# Fitting a minibinder to a GrpB family protein

This site on a Lactobacillaceae GrpB family protein mixes oily leucines and aromatic rings with charged and polar side chains. A binder has to cover the surface while compensating any polar groups it cuts off from water. Ours has 69 residues and presents two helices joined by a loop. All structures and binding effects here are model predictions, and experiments might show otherwise.

Target sequence: MKTEHVVVKPYNDRWPLEFAKIQTFLKKNIGYLSLRIEHVGSTAIPGLSAKPIIDIDVVISDYTNFEELKQHLFTLGYIYEGTLGIPDRHAFKYNPASSTLFLHHLYVCPLYSKELLKHLFFRDYLRQHPLACKRYGMIKQEAATLFPNDIERYIAYKKDFIISIYQQMHS

Starting binder: QTAKEKFLRRLRLLLRRFSALVKWAKQVRRESRNDGSRSKFAWKRIKEEFKELYEDFGDLLHDYFGVQQ

Each design is built from and compared with the reference, the best binder so far.

## Design 1

We change the binder's arginine 16 to lysine and arginine 45 to phenylalanine. Arg16 touches and hydrogen-bonds to target Thr64, while Arg45 rests against target Leu117 and Leu120, near Arg36. Predicted binding is much weaker. No reliable bound arrangement emerges, and neither replacement can be blamed alone.

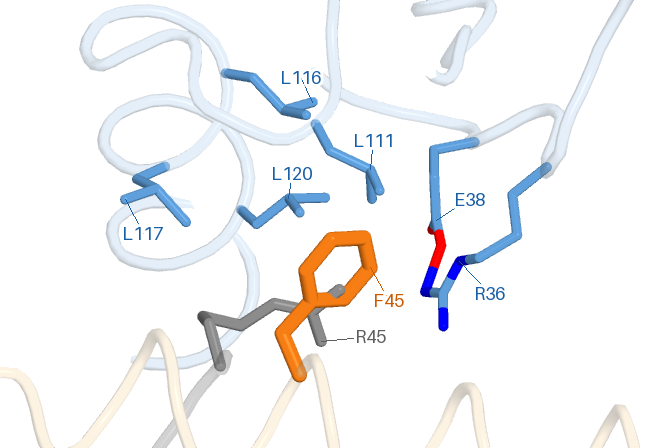
Arginine 45 to phenylalanine near Arg36, Leu117 and Leu120, with the old side chain gray, the new orange and target residues blue. Here and below, any dashes link polar atoms that lie close in one sampled model; a bond that most other predictions lack is treated as absent in the text.

## Design 2

Next come tryptophan 24 to leucine and aspartate 35 to serine. Trp24 lies against target Leu111 and Tyr112; Asp35 has no lasting contact. The pair is predicted to strengthen binding and becomes the reference. Leu24 keeps the Tyr112 contact, binder Ala20 now meets both target residues, and binder Lys23 reaches Tyr112. Removing the bulky ring may let the helix settle closer, though neither replacement is tested alone.

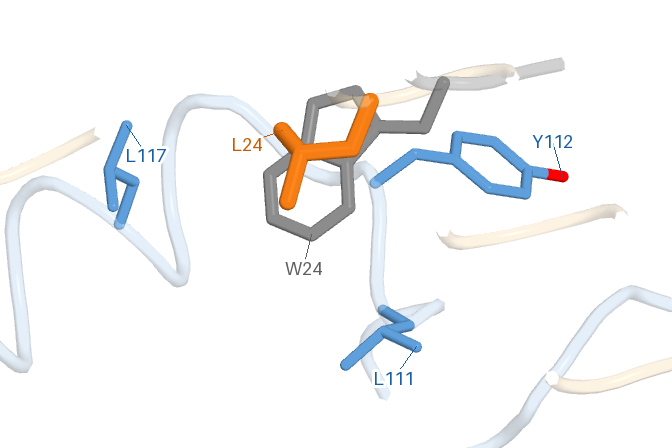
Tryptophan 24 to leucine, with target Leu111, Tyr112 and Leu117.

## Design 3

Glutamate 49 to arginine and glutamate 52 to aspartate alter residues that form salt bridges with target Arg36; Glu49 also touches target Leu111. The design comes out behind in the prediction. The binder sits differently, and neither new residue holds a contact. Charge reversal, aspartate's shorter reach or both could be responsible.

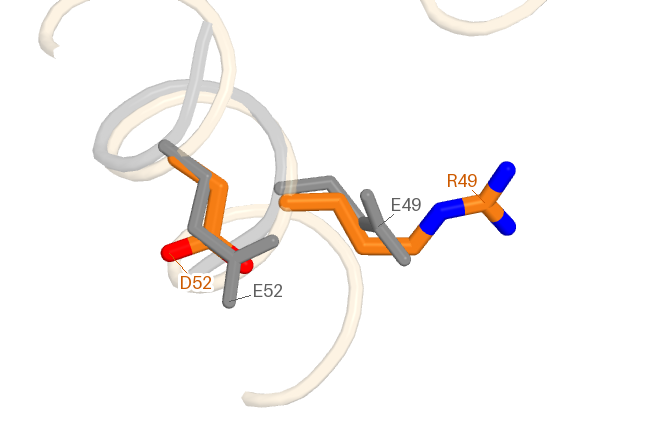
Glutamate 49 to arginine and glutamate 52 to aspartate, with the old binder overlaid on the new pose.

## Design 4

Arginine 38 to histidine changes a loop residue that grazes target His170 and Ser171, while glutamate 49 to alanine changes a partner of target Arg36. This is predicted to weaken binding greatly, leaving the binder's placement uncertain. Losing the carboxylate is a plausible cause, but histidine may contribute.

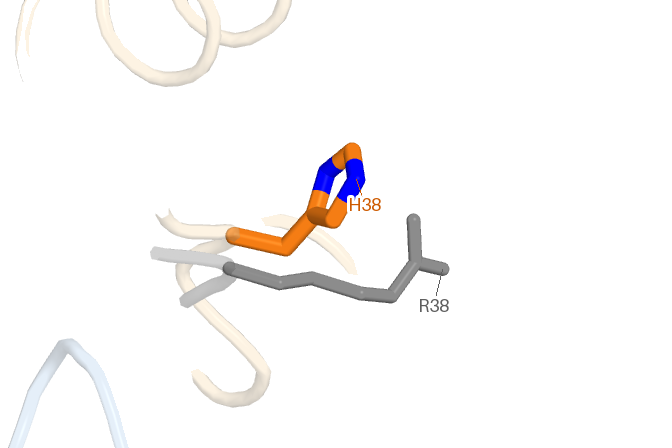
Arginine 38 to histidine, with no target residue close enough to draw.

## Design 5

Arginine 45 to phenylalanine returns alone. In the reference, Arg45 touches target Leu120 and lies near the similarly charged target Arg36. The replacement is predicted to boost binding and is carried forward. Phe45 nestles against target Leu111, Leu117 and Leu120, although binder Glu52 loses its salt bridge. The ring probably buries these leucines better while removing a repulsion. That casts suspicion on Lys16 in design 1, though the background differs.

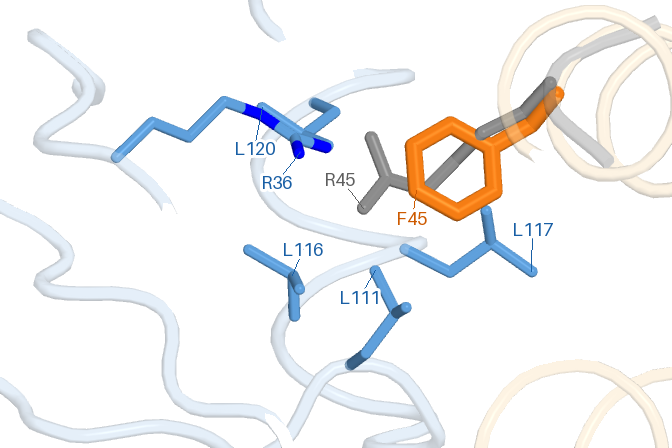
Arginine 45 to phenylalanine, with target Arg36, Leu111, Leu117 and Leu120.

## Design 6

Arginine 33 to lysine and asparagine 34 to isoleucine affect first-helix positions without stable target contacts. Predicted binding is essentially unchanged, so the reference stays. Neither new side chain engages the target, which likely explains the indifference.

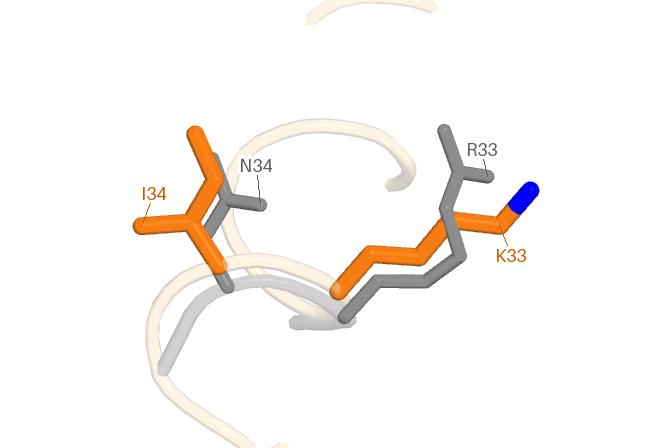
Arginine 33 to lysine and asparagine 34 to isoleucine, with no target residue in range.

## Design 7

In the loop, we change serine 37 to glutamate and arginine 38 to tyrosine. Both original residues only brush target His170. The combination is computed to be strongly unfavorable. Glu37 now contacts target Phe121, Gln168 and Met169, while Tyr38 meets target Leu117 and Met169, forming a backbone hydrogen bond with the latter. Binder Ser39, however, loses its hydrogen bond to Met169's backbone. That loss, or pressing a charge against oily groups, may outweigh the added contact.

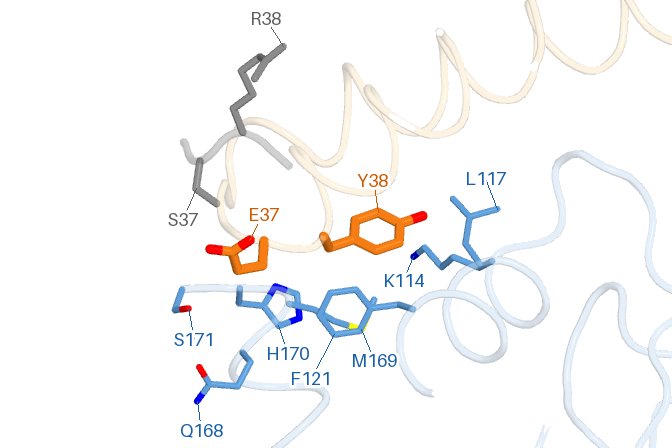
Serine 37 to glutamate and arginine 38 to tyrosine near target Phe121, Gln168 and Met169, with the old binder overlaid on the new pose.

## Design 8

Alanine 20 to methionine and leucine 21 to phenylalanine enlarge residues resting on target Leu111, with Ala20 also touching Tyr112. Predicted binding is far weaker, and no dependable complex appears. The pair may be too bulky for an already snug fit.

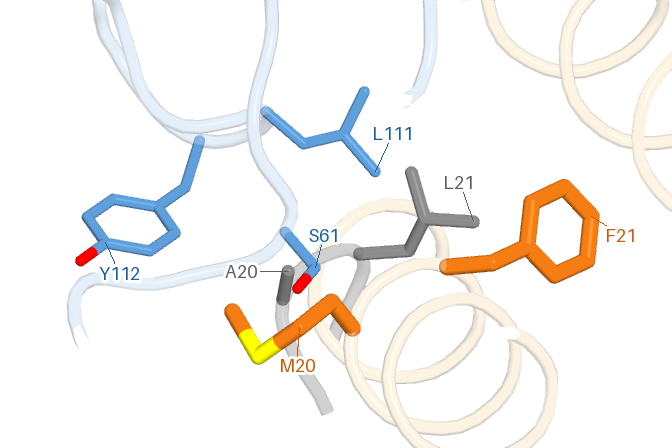
Alanine 20 to methionine and leucine 21 to phenylalanine, with target Ser61, Leu111 and Tyr112.

## Design 9

The sole replacement is glutamate 49 to lysine, where the binder pairs with target Arg36 and touches Leu111. It is predicted to diminish binding sharply, and the binder cannot be placed reliably. The likely reason is that attraction to Arg36 turns into repulsion.

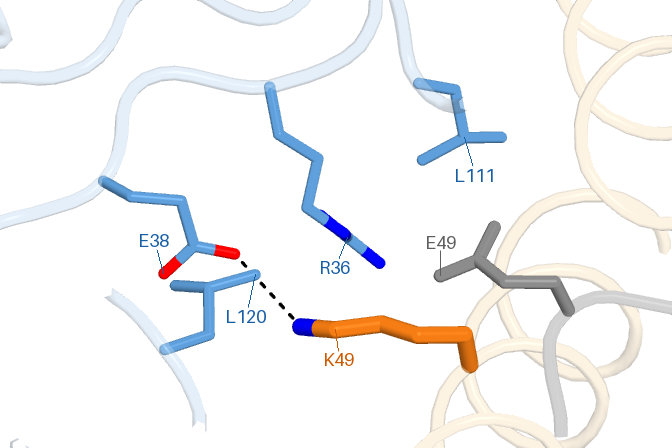
Glutamate 49 to lysine, with target Arg36, Glu38, Leu111 and Leu120.

## Design 10

Leucine 13 to arginine accompanies glutamine 27 to methionine. Leu13 skims target Ser61, and Gln27 hydrogen-bonds to target Tyr112's backbone. The prediction is about level, and the reference stands. Arg13 finds no steady partner, while Met27 leans on target Lys114. Binder Arg16 loses a hydrogen bond to target Asn65, and Glu49 leaves target Leu111. These changes may be minor or offset each other.

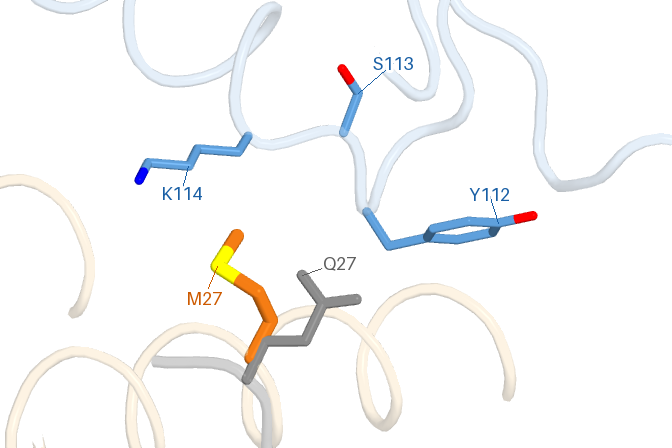
Glutamine 27 to methionine, with target Tyr112, Ser113 and Lys114.

## Design 11

Leucine 24 to valine alters a contact with target Tyr112, and glutamate 49 to glutamine neutralizes the partner of target Arg36. Predicted binding is weaker. Val24 still reaches Tyr112, Gln49 hydrogen-bonds to Arg36, and binder Glu52 regains its salt bridge. A neutral amide seems an incomplete substitute for the carboxylate, although the smaller valine could share the cost.

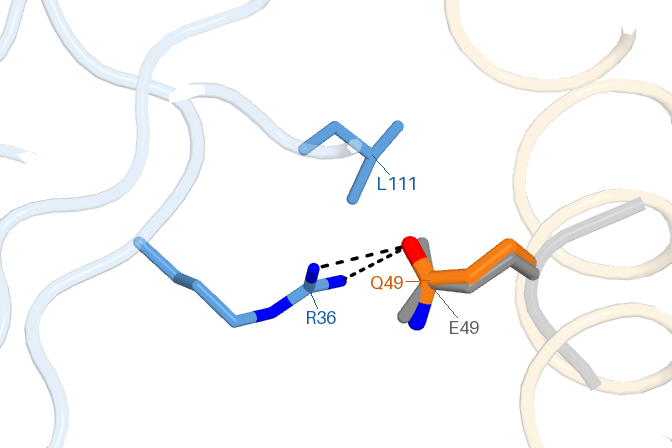
Glutamate 49 to glutamine, with target Arg36 and Leu111.

## Design 12

Leucine 13 to arginine now comes with serine 32 to aspartate. Leu13 lightly touches target Ser61, and Ser32 has no regular partner. Computed binding hardly moves, and neither is kept. Arg13 grazes target Gly31, Tyr32, Ser34 and Ser61, and Asp32 grazes His170, probably too lightly to matter. The hydrogen bond to target Asn65 again disappears without evident cost.

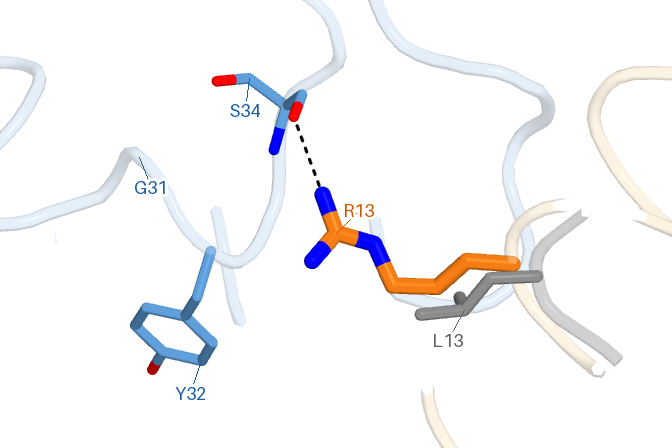
Leucine 13 to arginine, with target Gly31, Tyr32 and Ser34.

## Design 13

Arginine 33 to lysine is tried alone, at a position without a persistent target contact. Predicted binding stays about the same, and the reference is retained. Lys33 also remains unengaged, consistent with design 6.

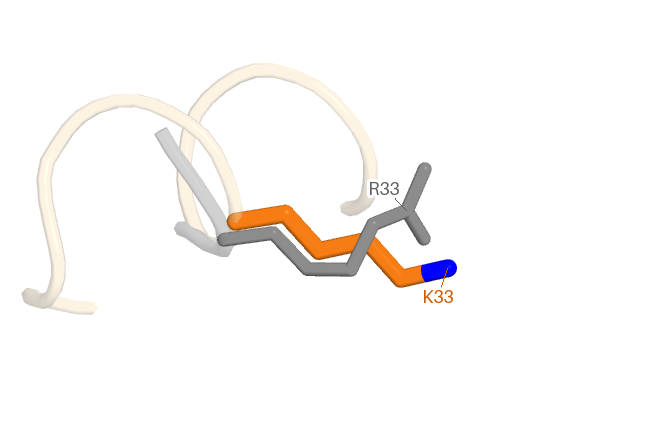
Arginine 33 to lysine, with no target residue near enough to show.

## Design 14

Arginine 16 to leucine replaces a residue that forms a salt bridge with target Asp62, lies against Thr64 and hydrogen-bonds to Asn65. The design comes out far behind in the prediction. Leu16 makes only glancing contact with target Ser61, Asp62 and Thr64. This polar loop appears to favor a long, charged partner, and design 1 hints that arginine's forked tip offers something lysine lacks.

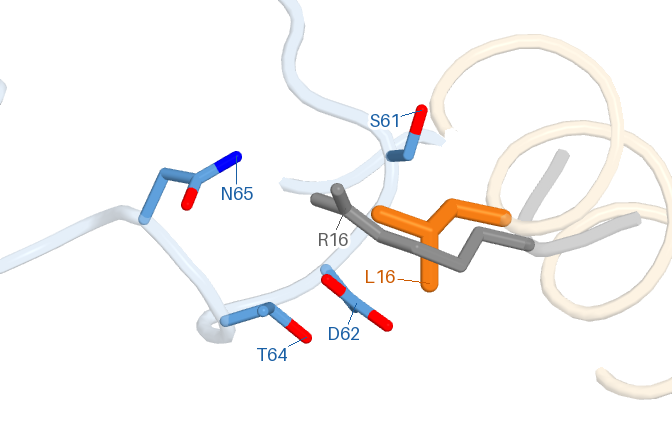
Arginine 16 to leucine, with target Ser61, Asp62, Thr64 and Asn65.

## Design 15

Leucine 13 to serine shrinks a residue that just reaches target Ser61. The change is computed to be roughly neutral and is not adopted. Ser13 keeps that faint contact, while binder Arg16 again loses its bond to target Asn65, suggesting that this bond is dispensable.

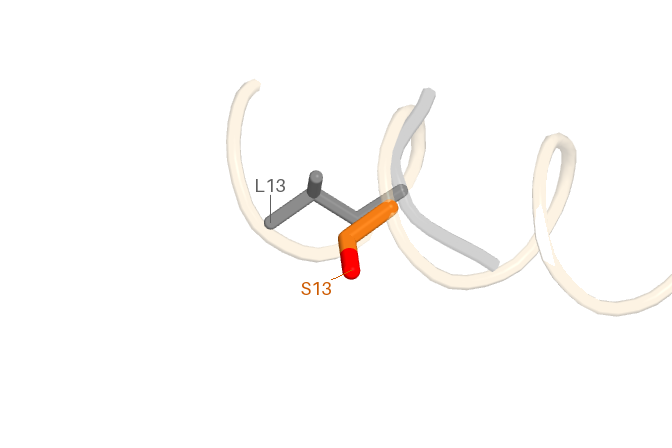
Leucine 13 to serine, with no target residue within drawing range.

## Design 16

Valine 22 to isoleucine is paired with arginine 38 to tyrosine. Val22 lacks a steady contact, and Arg38 brushes target His170. Predicted binding is little changed, so the reference holds. Ile22 stays clear, and Tyr38 skims target Met169, His170 and Ser171. Since tyrosine is tolerated here, design 7's setback probably involves Glu37, alone or together with Tyr38.

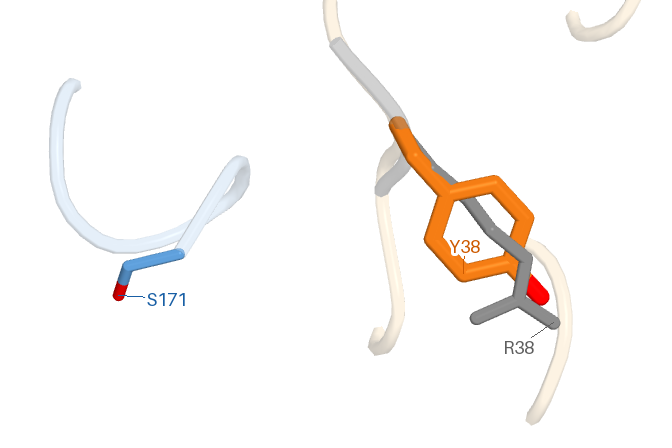
Arginine 38 to tyrosine, with target Ser171.

## What this target wants

Design 5 is the best overall, with much stronger predicted binding than the start. It carries tryptophan 24 to leucine, aspartate 35 to serine and arginine 45 to phenylalanine.

Final binder: QTAKEKFLRRLRLLLRRFSALVKLAKQVRRESRNSGSRSKFAWKFIKEEFKELYEDFGDLLHDYFGVQQ

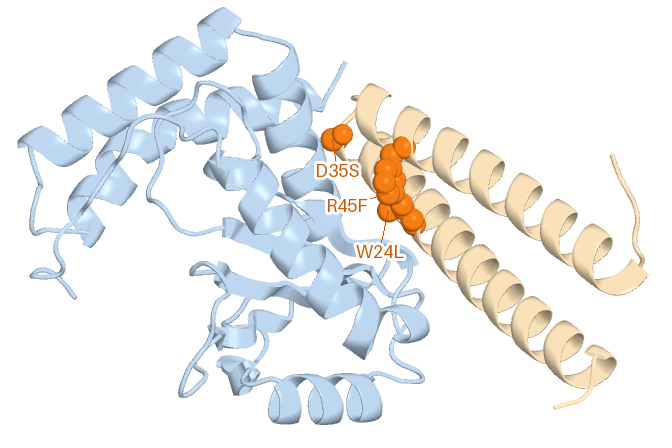
The final complex, with the target pale blue, the binder pale orange and side chains that differ from the start as orange spheres.

The predictions favor a closely fitted hydrophobic center. On the binder's second helix, Phe41 covers target Leu117, Leu120 and Phe121, and Phe45 suits the leucine patch better than arginine does. On the first helix, the more compact Ala20, Leu21 and Leu24 fit against target Leu111 and Tyr112, where designs with bulkier residues fare worse.

Around that center, they favor complementary charges, especially binder Arg16 facing target Asp62 and binder Glu49 facing target Arg36. Binder Glu31 also pairs with target Lys114, and binder Ser39 bonds to target Met169's backbone, though these, like Phe41, are never replaced. Binder positions 13, 22, 27 and 32 to 34 tolerate the replacements tried. The predictions argue against positive charge near target Arg36, giving up binder Arg16 or Glu49, enlarging positions 20 and 21 together, and probably glutamate at loop position 37.